# Side-chain recognition between a minibinder and a glyoxalase-like protein

A protein surface that mixes hydrocarbon with charge poses a double problem: a partner must cover the nonpolar groups without stranding the charged ones away from water. The target here, a glyoxalase-like domain-containing protein from Actinomycetes, presents such a surface across several strands and loops. Effects on binding, like the structures behind them, are computed rather than measured and may be mistaken.

Target sequence: MDVELEVVVLPVSDVDRAKQFYEGLGWREDADIVGGADFRIVQLTPPGSSCSISFGTGVTTMAPGSLQGLLLVTKDIEATRAEYVERGAPVSEVFHGPAGRFHPEDPSVRLPGPDPEGRSYQSHAVFSDPDGNGWVLQQITTRLPGR

Starting binder, a helical design of 65 residues: MSFEEQVEEVLARLRIQGETNIKAYILAHAASLFFANIKDPGKRARLLKFAQESAARFEEEARRQ

Modelled complex:
């Protein structure tokens, strides 16, 4: 039985600020529903994604900014980074790992720039939203079998 | 009718509208997950009223299409 991840709820402290940030990246608004002071739900979808993010008032018990490791895929990480920076996101420089490895726990082992061989999966950048929820941009140009 | 029963009744209306209206779909889903966690009677009453009014608005929109 196939399933799809439909929505990820992000914990934010300021719904308008979060909405401005993500809409500013060009993400589509699916809804912004306000139930007075007690309830609000905003849903935004990245261009080309079937999965959305949502956030609001009264929609989660998680601490604002506490999510890490949310992953976005792009076919051109340098172009995407440049666009997001121009739109106001604090995206790091692009980096890669030693010998093509991505997951160094120590940022000091990150090598500057995209993967020199242009290998799929190997080039990354990071940014956080205004509350501190953490995102990774990853370049994927050729997907592994079954992906 | 209990609060829980009234919520389920309005969620049923929102789910019907949510078959063709993404905002009704989103509200039904969010309300089904989050309204049950509200313990304050005043907030419960306001949220129930909001959901009932929202369902009526979605139903009216559907009739105009």
């Amino acid at each position: 039985m196939d399933v799809e991840l439909e929505v990820v709820v992000l914990p934010v402290s300021d719904v308008d600020r979060a909405k401005q940030f993500y809409e500013g990246l060009g993400w589509r608004e699916d809804a912004d529903i306000v139930g007075g002071a007690d309830f609000r739900i905003v849903q935004l979808t990245p261009p080309g994604s079937s999965c959305s993010i949502s956030f609001g008032t009264g929609v989660t018990t998680m601490a604002p900014g506490s999510l890490q490791g949310l992953l976005l895929v792009t076919k051109d990480i340098e172009a995407t980074r440049a666009e997001y920076v121009e739109r106001g996101a604090p995206v790091s420089e692009v980096f890669h790992g030693p010998a093509g490895r991505f997951h160094p726990e120590d940022p000091s082992v990150r090598l500057p720039g995209p993967d020199p061989e242009g290998r799929s999966y190997q080039s990354h950048a990071v940014f956080s939203d205004p509350d501190g929820n953490g995102w990774v941009l990853q370049q994927i140009t050729t997907r592994l079998p079954g992906r | 009718m209990s609060f829980e029963e009234q919520v389920e009744e309005v969620l049923a209306r929102l789910r019907i509208q949510g078959e063709t209206n993404i905002k009704a779909y989103i509200l039904a889903h969010a309300a089904s997950l989050f309204f049950a966690n509200i313990k304050d009677p005043g907030k419960r009453a306001r949220l129930l009223k909001f959901a009932q009014e929202s369902a009526a608005r979605f139903e009216e929109e559907a009739r105009r299409q």

Each candidate carries substitutions in the binder and is compared with the current lead, initially the starting design.

1. I16K and Y25K replace Ile16 in helix 1, which has no steady target contact, and Tyr25 in helix 2, which grazes target Glu6. Predicted affinity decreases sharply, and no reliable binding pose emerges. Lost contacts hardly explain this, though charge at position 16 may disturb the binder's fold.

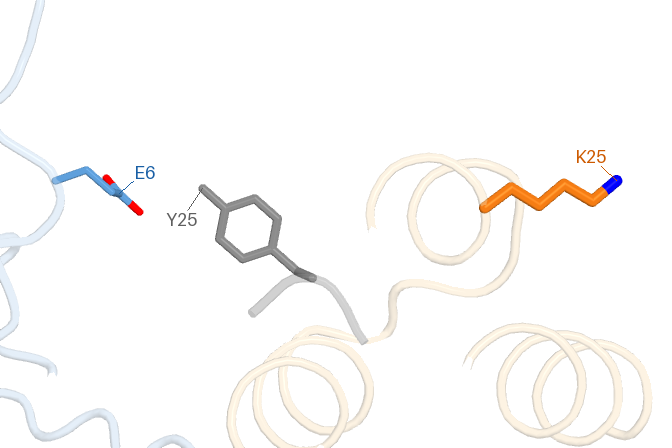
Y25K near target Glu6, overlaid on the lead's pose, with the old side chain gray, the new one orange and target residues blue. Only one of the repeated predictions is pictured each time, with dashes for its possible hydrogen bonds; the discussion ignores those that don't recur across predictions.

2. K23H alters a lysine that brushes target Asp30 and Ile33, while F50L removes a helix 3 ring lying against target Ile33, Val34, Gly35 and Phe39. The result is a large decrease in predicted affinity, with placement uncertain. Leucine may cover that patch poorly, although neither substitution is tested alone.

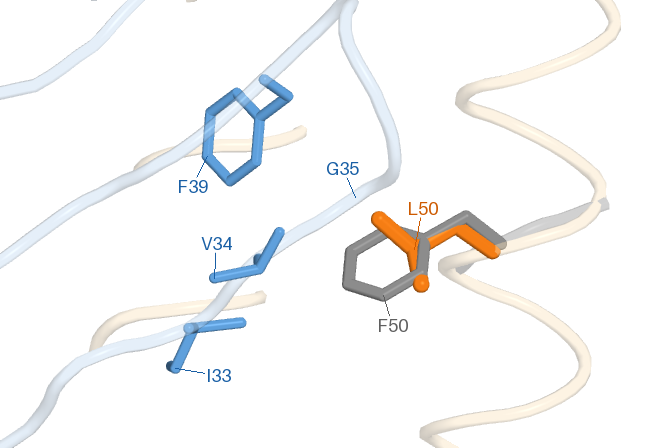
F50L overlaid on the lead's pose, beside target Ile33, Val34, Gly35 and Phe39.

3. F35I, K43R and L47I change Phe35, which lacks steady target contact, and Lys43 and Leu47, which rest against target Asp38 and Phe39 respectively. Predicted affinity falls steeply, leaving no dependable pose. Charge and hydrophobicity are broadly conserved, so altered shape is a plausible cause.

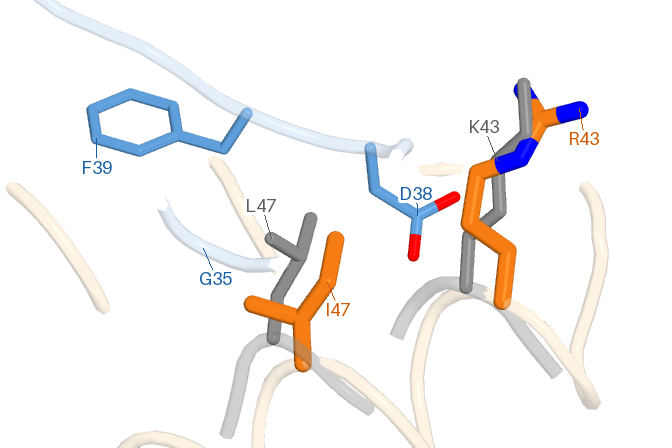
L47I and K43R overlaid on the lead's pose, near target Gly35, Asp38 and Phe39.

4. L47V shortens the leucine on target Phe39, and F50Y adds a hydroxyl to the ring covering target residues 33 to 35 and Phe39. Predicted affinity increases greatly, and this candidate becomes the current lead. Tyr50 keeps the ring's contacts, Val47 meets target Asp38 and Phe39, and binder Asn37 and Ile38 now reach target Thr61 and Gly58. The pair may let the helices settle more closely.

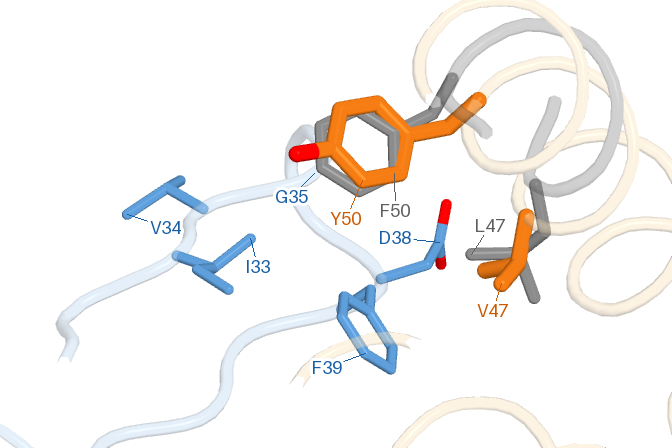
F50Y and L47V against target Ile33, Val34, Gly35, Asp38 and Phe39.

5. Y25K and I38N replace the tyrosine grazing target Glu6 and a loop isoleucine resting on target Gly58. Predicted affinity is essentially unchanged, so the lead stands. Lys25 forms a salt bridge with Glu6, while binder Asn38 and Asn37 hydrogen-bond to the target backbone at Gly58 and Val59. The cost of shedding water may offset these polar gains.

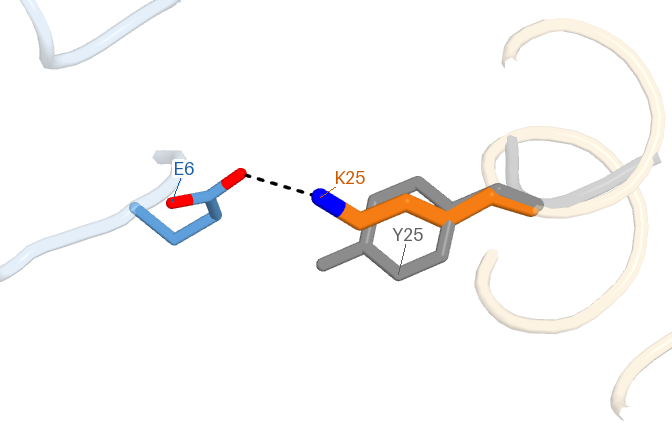
Y25K beside target Glu6.

6. Y25K, next to target Glu6, is joined by A30G and V47M. Binder Ala30 sits against target Phe39 and Ile41, and Val47 against target Asp38 and Phe39. Predicted affinity holds level. The Glu6 salt bridge forms and Met47 retains Phe39, but Gly30 makes only faint contact and Tyr50 loses Phe39. Binder Ile26 and Phe34 gain contacts, perhaps balancing the losses.

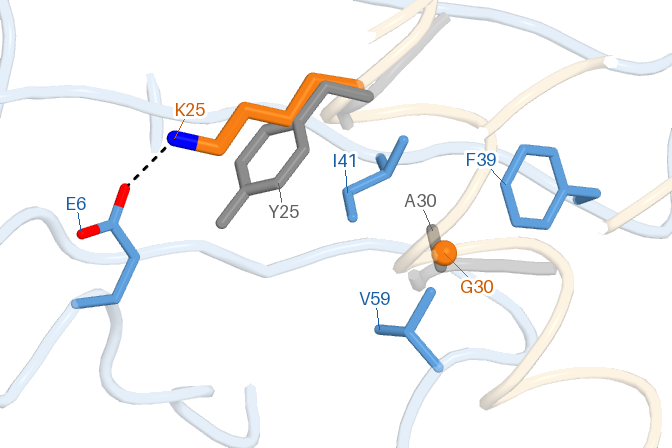
A30G and Y25K with target Glu6, Phe39, Ile41 and Val59.

7. A30G removes the methyl group on target Phe39 and Ile41, and I38N replaces the isoleucine on target Gly58. Little changes in predicted affinity. Binder Asn38 hydrogen-bonds to the Gly58 backbone, while Asn37 switches its bond from there to target Val59. This rearrangement may compensate for thinner packing around Phe39.

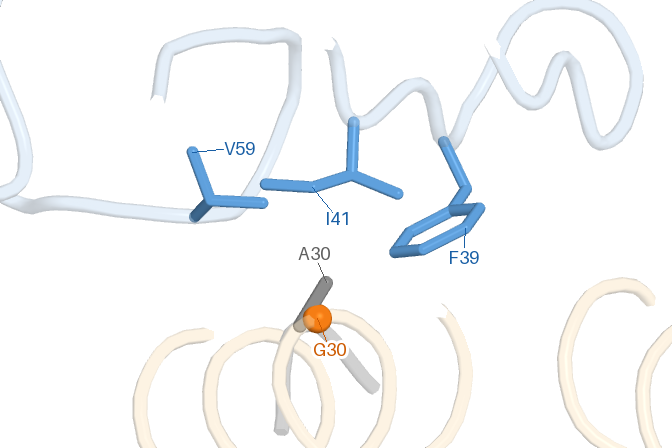
A30G facing target Phe39, Ile41 and Val59.

8. Y25K and A30G are paired, changing the light contact with target Glu6 and the methyl on target Phe39 and Ile41. Predicted affinity stays about the same, and neither is retained. Lys25 pairs with Glu6, and binder Ile26, Phe34 and Asn37 gain target Ile33, Gly58 and Val59 respectively, apparently just making up for the missing methyl.

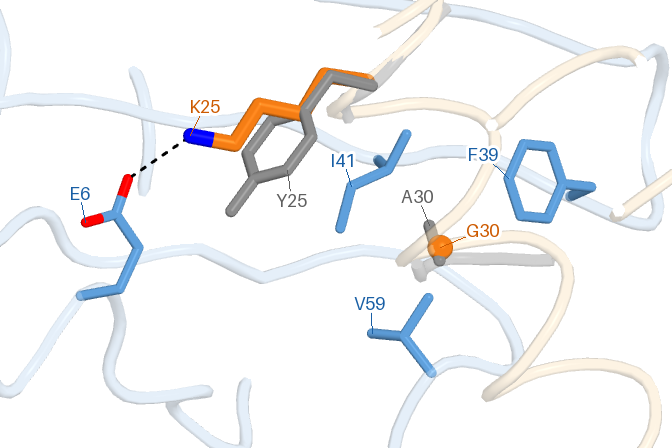
A30G and Y25K near target Glu6, Phe39, Ile41 and Val59.

9. Y25L replaces the tyrosine beside target Glu6, and R46K the helix 3 arginine that forms a salt bridge with target Asp38. Predicted affinity decreases. Leu25 has no steady partner, and Lys46 only skims Asp38. The lost bridge is the likelier cause, since lysine keeps the charge but lacks arginine's reach and paired hydrogen-bond donors.

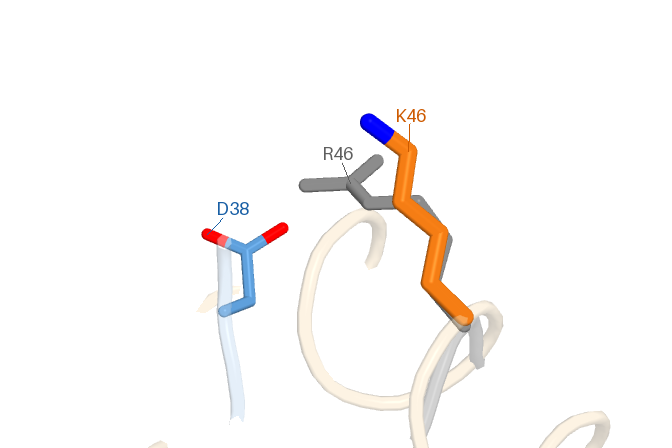
R46K opposite target Asp38.

10. I26Q, L33Y and Y50N alter three packing residues. Ile26 lies on target Asp30, Ala31, Ile41 and Gln43, Leu33 on target Val59, and Tyr50 on the patch around target Val34. Predicted affinity decreases greatly, and the binder cannot be placed with confidence. More polar side chains probably deprive the strands of nonpolar cover.

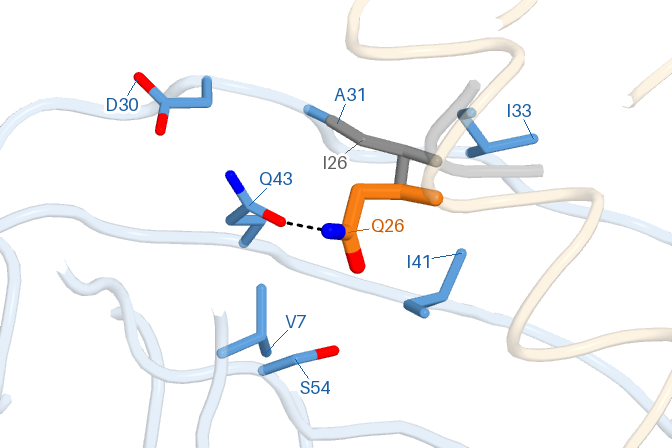
I26Q among target Asp30, Ala31, Ile33, Ile41 and Gln43.

11. Y25N, R46H and V47H replace the residues that graze target Glu6, bridge to target Asp38, and lie against Asp38 and target Phe39. A steep decrease in predicted affinity follows, without a reliable pose. Histidine, short and mostly neutral, likely cannot maintain the bridge and may be too polar beside Phe39.

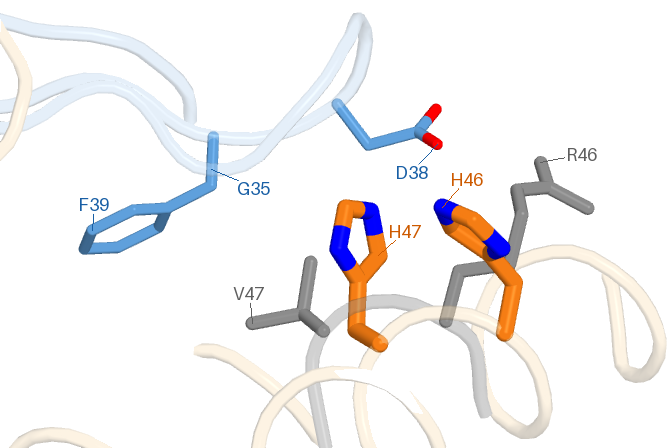
V47H and R46H overlaid on the lead's pose, near target Gly35, Asp38 and Phe39.

12. I26R puts a charge where isoleucine meets target Ala31, Ile41 and their neighbors, while K43M and V47M change two residues touching target Asp38. Predicted affinity drops sharply, and the pose is uncertain. Because candidate 6 tolerates Met47, suspicion falls on the bulky Arg26 or the loss of Lys43's charge.

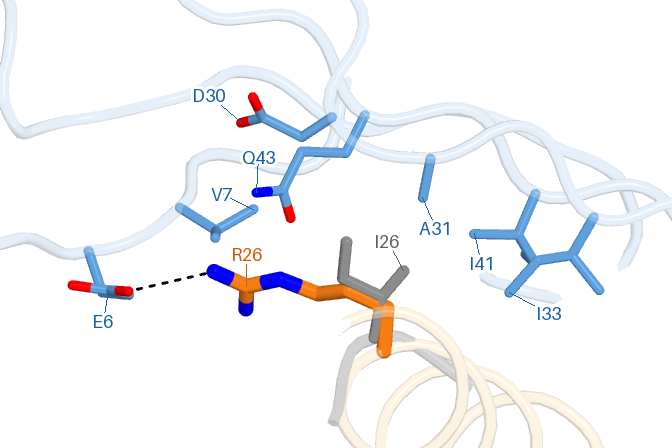
I26R among target Glu6, Asp30, Ala31, Ile41 and Gln43.

13. V47F enlarges the valine on target Asp38 and Phe39, and Y50F removes the hydroxyl from the ring over target residues 33 to 35 and Phe39. Predicted affinity is comparable, and the lead stays. Phe47 touches Phe39 alone, while Phe50 covers the same patch, suggesting that the hydroxyl is dispensable.

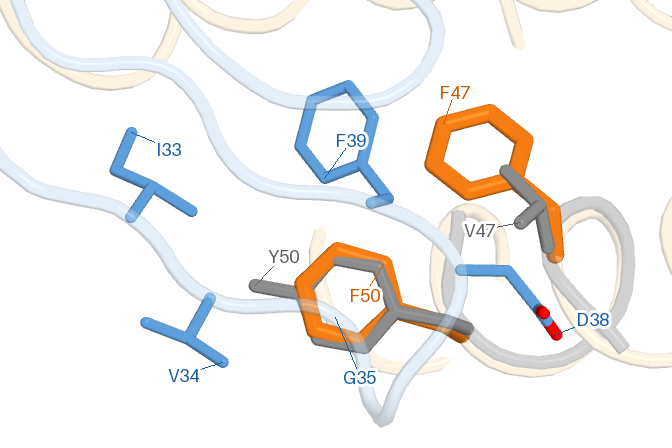
Y50F and V47F against target Ile33, Val34, Gly35, Asp38 and Phe39.

14. Y25G and K43Y change the neighbors of target Glu6 and Asp38. N37D replaces an amide that hydrogen-bonds to the backbone of target Gly58 and touches target Thr61. Predicted affinity decreases markedly, with no trustworthy pose. Aspartate's inability to donate a hydrogen bond, or greater negative charge near an acidic site, could be responsible.

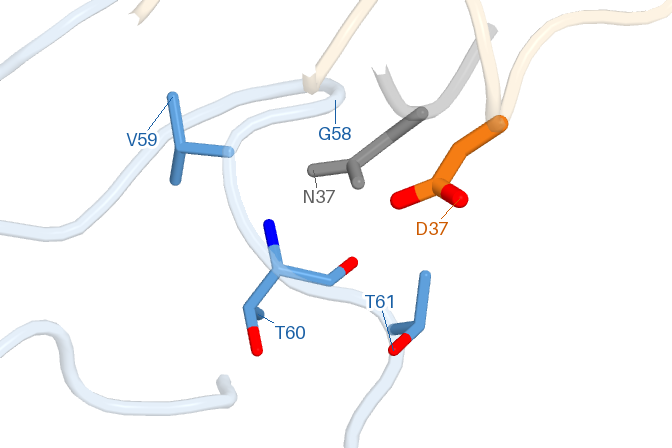
N37D overlaid on the lead's pose, beside target Gly58, Val59, Thr60 and Thr61.

15. Y25K, A30G and Y50F together alter the residues facing target Glu6, target Phe39 and Ile41, and the patch around target Val34. Predicted affinity increases, and all three pass into the current lead. Lys25 bridges to Glu6, Gly30 makes light contact, Phe50 holds its patch, and binder Asn37 adds target Val59 and Thr60. Comparison with candidate 8 points to Y50F in this setting, perhaps because phenylalanine is easier to bury.

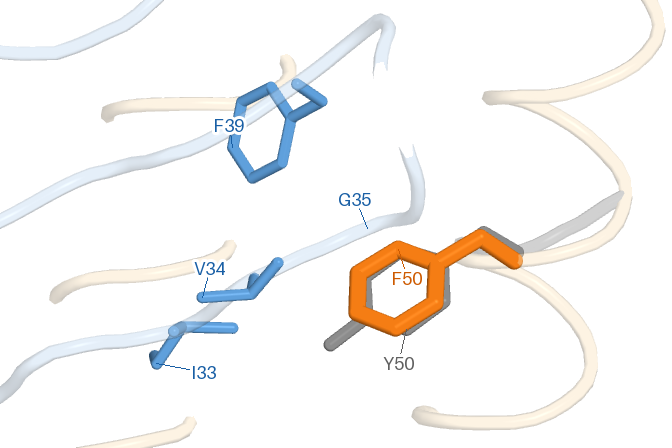
Y50F over target Ile33, Val34, Gly35 and Phe39.

16. K23D reverses a charge that brushes target Asp30, Ala31 and Ile33, and I26W enlarges the isoleucine seated on target Asp30, Ala31, Ile41 and Gln43. The decrease in predicted affinity is large, and no convincing pose remains. Repulsion from Asp30 and crowding by tryptophan are both plausible.

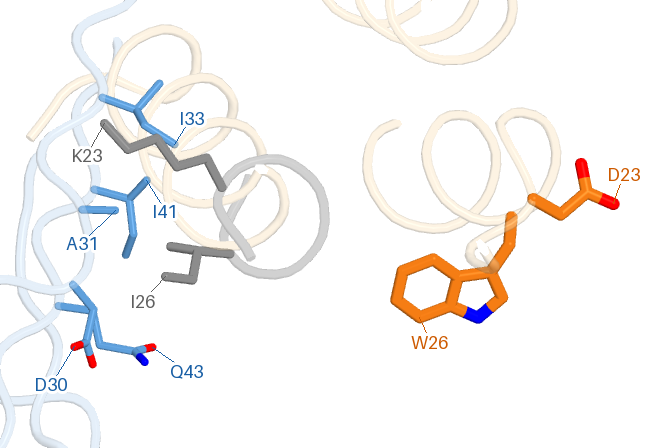
I26W and K23D overlaid on the lead's pose, near target Asp30, Ala31, Ile33, Ile41 and Gln43.

17. I26R, L27I and R46K change that same isoleucine, the leucine on target Ile33 and Phe39, and the arginine paired with target Asp38. Predicted affinity falls far below the lead's. Arg26 hydrogen-bonds to target Gln43 but loses target Asp30 and Ile41, Ile27 loses Phe39, and Lys46 scarcely reaches Asp38. The new bond seemingly cannot repay the lost packing and salt bridge.

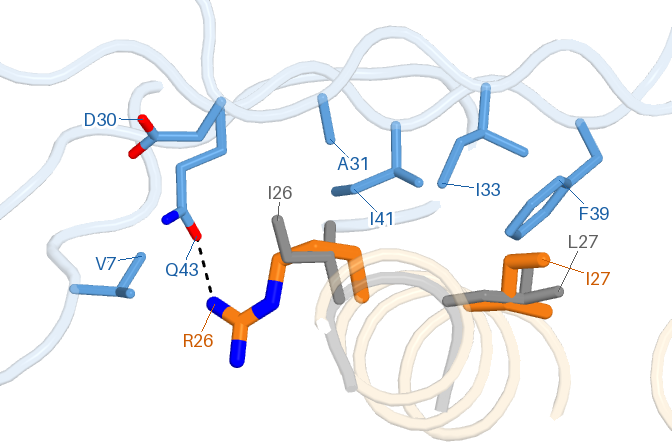
I26R and L27I with target Asp30, Ala31, Ile33, Phe39, Ile41 and Gln43.

The best design overall is candidate 15, with predicted affinity far above the start and a confidently modelled interface. It carries Y25K, A30G and L47V, position 50 having returned to phenylalanine.

Final sequence: MSFEEQVEEVLARLRIQGETNIKAKILAHGASLFFANIKDPGKRARVLKFAQESAARFEEEARRQ

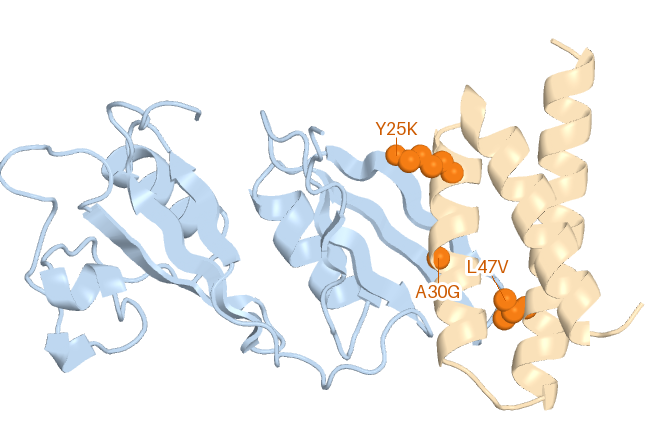
The final complex, with the target pale blue, the binder pale orange and side chains that differ from the start as orange spheres.

The predictions favor a binder that covers the target's strands with nonpolar side chains: Ile26 against target Ala31 and Ile41, and Leu27 and an aromatic residue at 50 against target Ile33 and Phe39. Valine suits position 47, though methionine and phenylalanine are tolerated in some combinations. Around this center, they favor Arg46 and Lys43 beside target Asp38, and Leu33, Phe34, Asn37 and Ile38 along the target loop from Gly58 to Thr61. Lys25, paired with target Glu6, and Gly30 are accommodated but bring no clear gain as a pair.

The changes to avoid, each seen only alongside others, are polar or bulky residues at binder position 26, loss of the ring at 50, replacement of Arg46 or Lys43, and new negative charge at 23 or 37.